The target was an archaeal PhoU domain-containing protein, or possibly one domain of it: MVPPIRTNLDSRMNTLRSAISEFFVSIISSYNLAVNGIKSFNEESLKEIYKLRKSAQKQAEHLSQDLLLVLTLNQPLLQDLRIIASYLRGVDVIERLARHARDIADAQALWHDIEDTDTPLLSELTSLGHETVALIEIMCDCLVEQKRVPEELLKEKWTSISELFTNISTEILEVQGQSIGGREGRILLNTMAKRFERSSYNLMRLADLWHYALENEWIHLESVA

The starting design was a 63-residue minibinder with three helices: MSKKAQRKYVKELYKALKAKDREEVDRLNRELRKVYEKLAKKYGEYMMRPYEATKKIIYGLIN

The site was a largely helical surface of the target. It included a stretch from Glu61 to Leu73, a loop around Gln75 and Pro76, and a further stretch from Leu78 to Glu95. All structures and outcomes here came from a structural model and are unverified predictions. Each design was made from the baseline, the best design up to that point, and compared with it. Mutations were always in the binder.

## Design 1: Leu13→Phe and Lys18→Gln

Both positions lay in helix 1. Leu13 packed against target Leu68, while Lys18 formed salt bridges with target Asp92 and Glu95, close to the like-charged Arg99. The double mutant was predicted to bind far worse, and the model could not place it with confidence. A bulky ring may have crowded Leu68, or the lost charge may have mattered, but the two effects could not be separated.

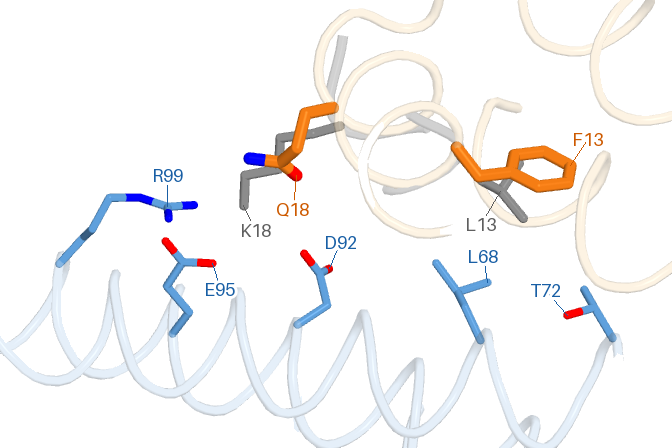
Leu13→Phe and Lys18→Gln near target Leu68, Asp92, Glu95 and Arg99, with old side chains in gray, new ones in orange and target residues in blue. In every panel, a dashed line is a polar contact in that particular model; a bond that most other predictions lack is treated as absent in the text.

## Design 2: Lys18→Thr

Here only Lys18 changed, the partner of target Asp92 and Glu95. The mutation was predicted to boost binding and entered the baseline. Thr18 made no lasting contact, but binder Tyr14 gained packing against target Leu68. The salt bridges thus seemed dispensable, perhaps because repulsion from Arg99 had offset them. That made Phe13 the likelier problem in design 1, although Gln18 was never tested alone.

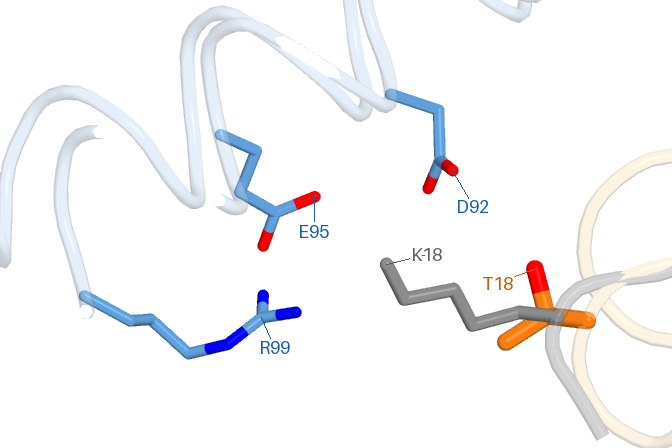
Lys18→Thr beside target Asp92, Glu95 and Arg99.

## Design 3: Ala53→Gly

Ala53, in helix 3, only grazed target Leu81. Removing its methyl group was predicted to be tolerated, with no clear gain, so the baseline kept alanine. Gly53 remained in faint contact with Leu81, and binder Pro50 picked up target Leu77. The methyl apparently contributed little.

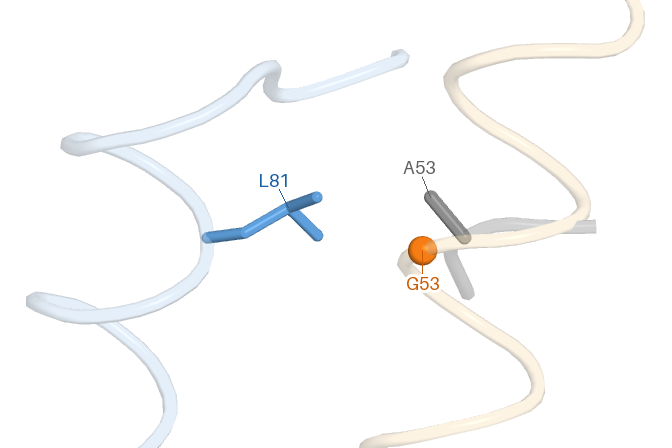
Ala53→Gly next to target Leu81.

## Design 4: Thr54→Ile

Thr54, in helix 3, hydrogen-bonded to the backbone of target Leu71 and packed against Leu71 and Thr72. With isoleucine, the design was expected to be a stronger binder, and it became the baseline. Ile54 gave up the hydrogen bond, kept both packing partners and also reached Leu81. Isoleucine is branched like threonine but larger and nonpolar, and filling the space among these leucines was probably worth more than the polar bond.

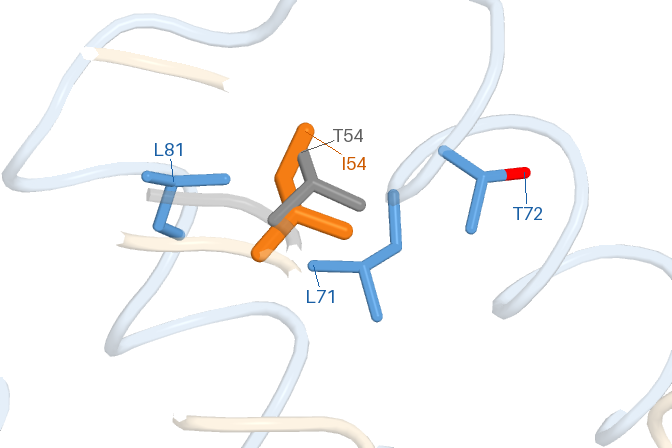
Thr54→Ile among target Leu71, Thr72 and Leu81.

## Design 5: Glu45→Asp and Pro50→Ser

Neither of these helix 3 residues had a persistent contact with the target in the baseline. Together, the mutations were predicted to be advantageous, and both were carried forward. Asp45 and Ser50 formed no lasting contacts either, so the interface offered no explanation. Replacing proline may have relaxed the helix, but neither mutation could be credited alone.

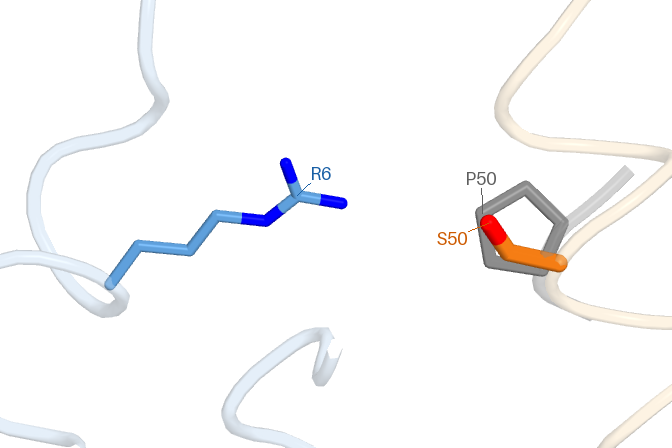
Pro50→Ser, shown with target Arg6.

## Design 6: Ile54→Arg

Ile54 was nestled against target Leu71, Thr72 and Leu81. By the model, the arginine variant was far less likely to bind, and no reliable complex emerged. A long, charged side chain would be hard to bury among leucines, a reading consistent with the earlier gain from threonine to isoleucine.

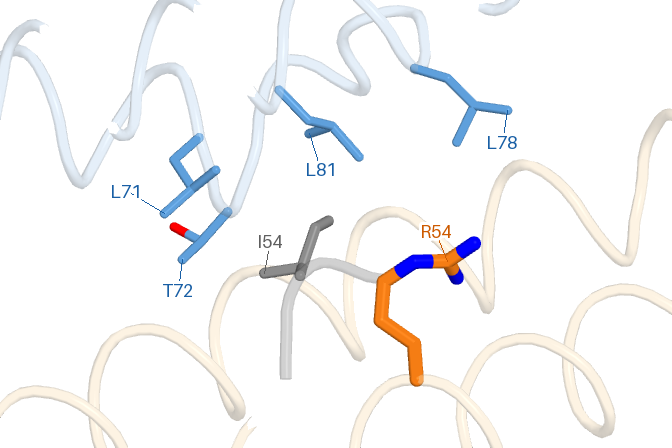
Ile54→Arg laid onto the baseline pose, near target Leu71, Thr72, Leu78 and Leu81.

## Design 7: Ala53→Lys

Ala53 lay just within reach of target Leu81. Lysine here was predicted to be severely damaging. The binder shifted on the target, leaving Lys53 brushing Leu78, while binder Ile54 lost target Leu71 and binder Ile57 lost target Ala85. Since glycine had been tolerated, this position probably lacked room for a long, charged side chain.

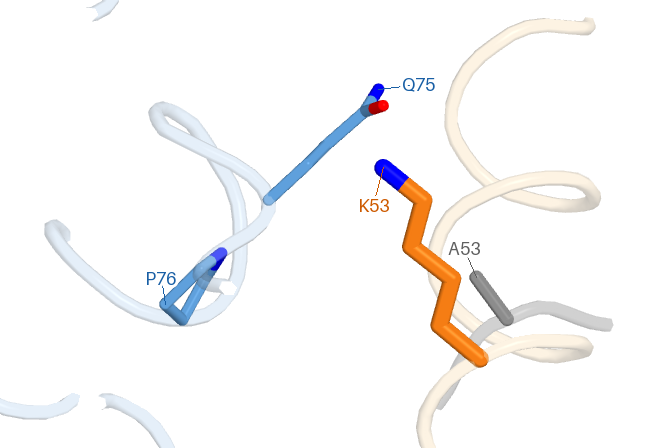
Ala53→Lys near target Gln75 and Pro76, with the old binder laid onto the new pose.

## Design 8: Tyr14→Trp

Tyr14, in helix 1, lay across target Glu61, Ser64, Gln65 and Leu68. The tryptophan variant was predicted to bind about equally well and was not adopted. Trp14 lost Ser64 but kept the other partners, suggesting that either aromatic ring could cover this partly polar surface.

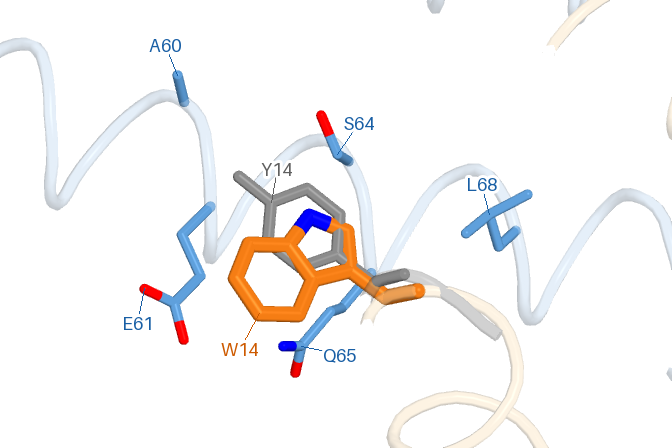
Tyr14→Trp against target Glu61, Ser64, Gln65 and Leu68.

## Design 9: Gln6→Arg and Tyr46→Lys

Gln6, in helix 1, packed against target Leu73, and Tyr46, in helix 3, lightly touched target Met1, Pro3 and Arg6. The pair was predicted to diminish binding sharply, and the binder's placement became uncertain. Both mutations added positive charge, one beside a leucine and the other near an arginine, so either could have been responsible.

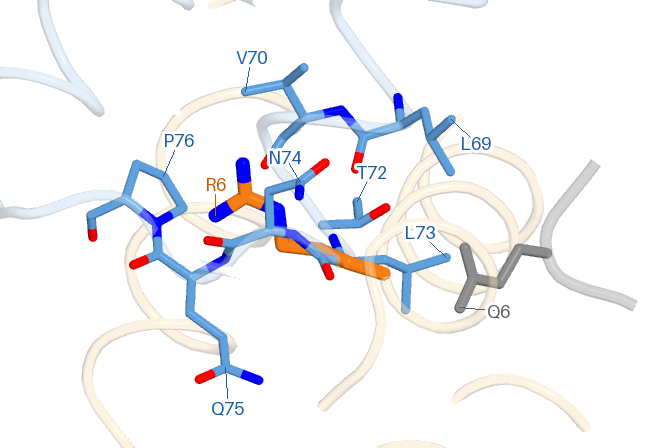
Gln6→Arg laid onto the baseline pose, near target Leu69, Thr72, Leu73 and Gln75.

## Design 10: Tyr36→His

Tyr36, in helix 2, hydrogen-bonded to the backbone of target Thr72 and packed against Gln75. Histidine was expected to make a weaker binder. His36 formed a hydrogen bond with Gln75 in place of both original contacts. The shorter side chain probably could not reach the Thr72 backbone, and its new bond did not appear to compensate.

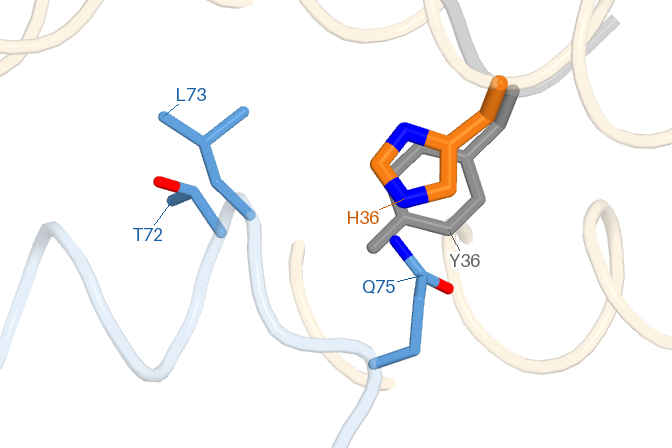
Tyr36→His near target Thr72, Leu73 and Gln75.

## Design 11: Met47→Phe

Met47, in helix 3, rested against target Gln75 in the baseline. Predicted binding was essentially unchanged with phenylalanine, so methionine stayed. Phe47 kept Gln75 and added target Pro3, a peripheral contact that seemed to be worth little.

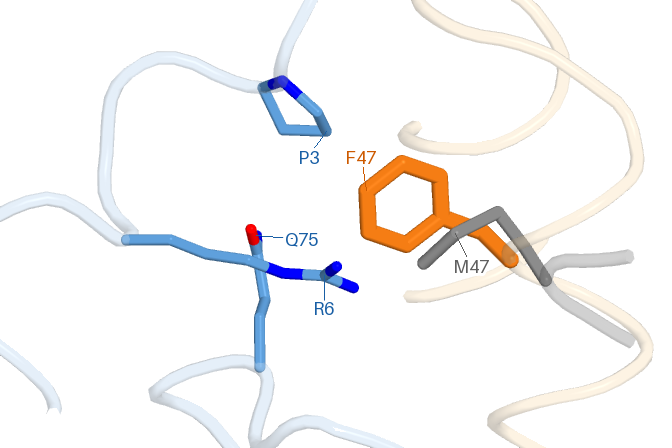
Met47→Phe near target Pro3, Arg6 and Gln75.

## Design 12: Leu39→Ala

Leu39, in helix 2, made only a glancing contact with target Gln75. Shortening it was predicted to be tolerated, and the baseline stood. Ala39 no longer reliably reached the target, which suggested that the original contact had carried little weight.

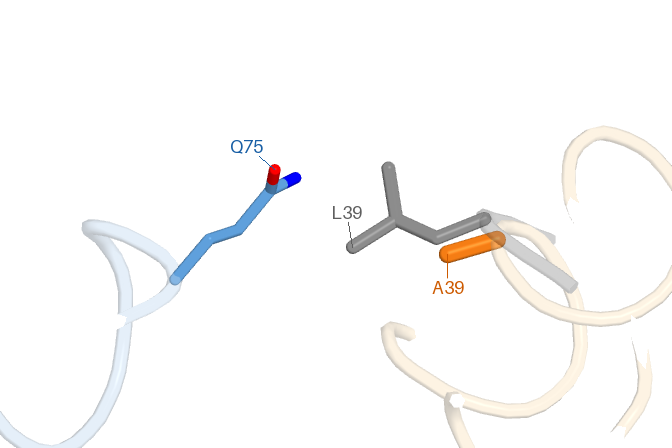
Leu39→Ala beside target Gln75.

## Design 13: Tyr36→Phe and Leu39→Tyr

Tyr36 bonded to the backbone of target Thr72 and leaned on Gln75, which Leu39 also skimmed. This combination was predicted to bind worse. Phe36 still packed against Gln75 but had no hydroxyl for the backbone bond, while Tyr39 just touched target Ile5 and Gln75. As with His36, the missing bond was a plausible cause, though this design alone could not establish it.

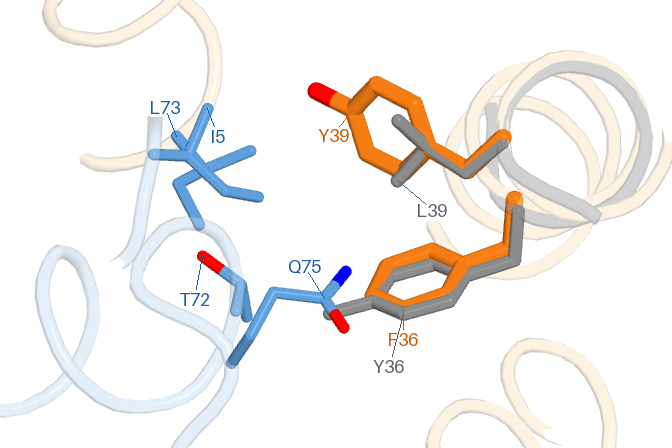
Tyr36→Phe and Leu39→Tyr near target Ile5, Thr72, Leu73 and Gln75.

## Design 14: Tyr46→Thr

Tyr46 sat loosely against target Met1, Pro3 and Arg6. By the model, the threonine variant was about as likely to bind as the baseline, which was retained. Thr46 had no lasting target contact, so the ring seemed dispensable here. Losing it was therefore unlikely to explain design 9, leaving the added charges as the suspects.

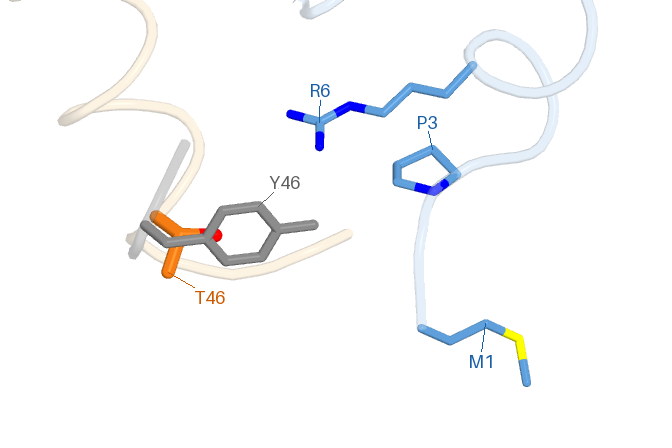
Tyr46→Thr near target Met1, Pro3 and Arg6.

## Design 15: Leu39→Tyr

Leu39, at the fringe of target Gln75, was now changed to tyrosine on its own. The mutation was predicted to be neutral and was not kept. Tyr39 brushed Gln75 much as leucine had. This pointed to Tyr36→Phe, and hence the lost hydroxyl, as the main cost in design 13.

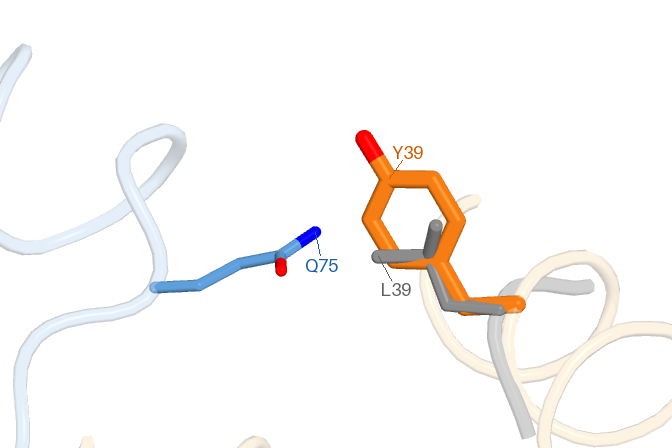
Leu39→Tyr beside target Gln75.

## Design 16: Leu17→Ala and Tyr36→Phe

Leu17, in helix 1, packed against target Leu68, while Tyr36 held the Thr72 backbone and Gln75. The result was expected to be a much weaker binder, and the model found no convincing way to seat it. Phe36 had accompanied a smaller setback in design 13, so stripping hydrophobic cover from Leu68 probably added to the cost, although Ala17 was not tested alone.

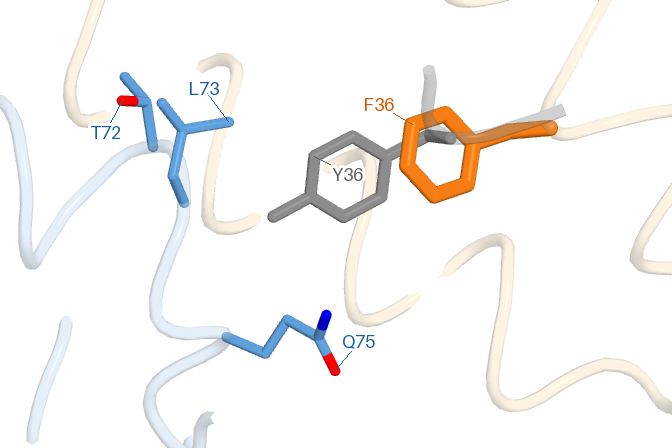
Tyr36→Phe laid onto the baseline pose, near target Thr72, Leu73 and Gln75.

## Design 17: Val10→His and Leu61→Asp

Val10, in helix 1, fitted against target Gln65, Leu68 and Leu69, and binder Leu61, in helix 3, met target Leu88. These mutations were predicted to be highly damaging, with no dependable binding pose. Each put a polar or charged group against target leucines, where it would lose water without gaining a bonding partner. Either or both could have been at fault.

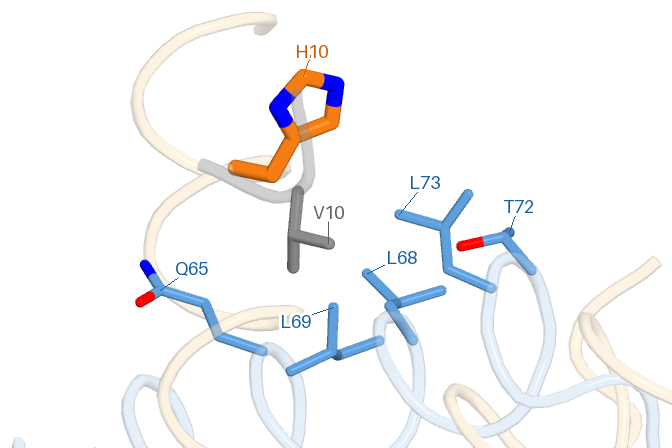
Val10→His laid onto the baseline pose, near target Gln65, Leu68 and Leu69.

## Design 18: Thr18→Lys and Ser50→Leu

Neither Thr18 in helix 1 nor Ser50 in helix 3 consistently touched the target. The double mutant was predicted to bind better and became the baseline. Lys18 regained its salt bridge with target Glu95, and Leu50 packed against target Gln75, Pro76, Leu78 and Leu81. Binder Tyr9, Leu39 and Tyr46 gained packing on target Leu73, Gln75 and Leu78, respectively, while Met47 lost Gln75. Leu50 plausibly extended the hydrophobic interface, and removing Lys18 had earlier been favorable, but this design did not isolate either contribution.

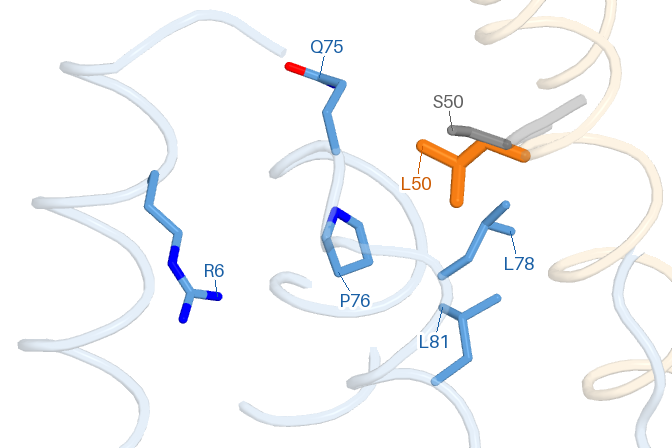
Ser50→Leu near target Gln75, Pro76, Leu78 and Leu81.

## The complex and the target's preferences

Design 18 was the best overall: MSKKAQRKYVKELYKALKAKDREEVDRLNRELRKVYEKLAKKYGDYMMRLYEAIKKIIYGLIN

It differed from the start by Glu45→Asp, Pro50→Leu and Thr54→Ile, with Lys18 restored. It was predicted to bind far better than the starting design, and its interface was modelled with confidence.

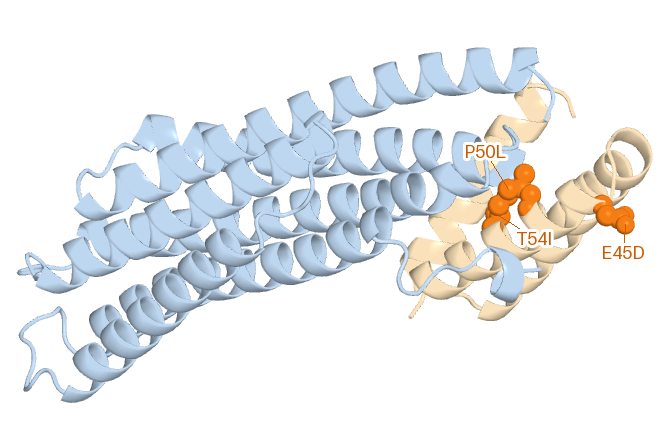
The whole final complex, with the target in pale blue, the binder in pale orange and side chains that differ from the start as orange spheres.

The predictions favored nonpolar side chains over the target's leucines. In helix 1, Val10, Leu13 and Leu17 converged on target Leu68, beside an aromatic residue at 14 that could be tyrosine or tryptophan. In helix 3, Leu50, Ile54, Ile57 and Leu61 covered a patch made of target Leu71, Leu78, Leu81 and Leu88. Isoleucine was preferred to threonine at 54, and a small residue suited 53. In helix 2, the model favored Tyr36, apparently for its bond to the target's Thr72 backbone.

Binder positions 39, 46 and 47 accepted the single substitutions tried, and a salt bridge from 18 appeared optional. The predictions argued against long, charged side chains at 53 and 54 and against replacing Tyr36. Less certainly, because the evidence came from paired mutations, they discouraged extra bulk at 13, a shorter residue at 17, polar groups at 10 or 61, and positive charge at 6 or 46.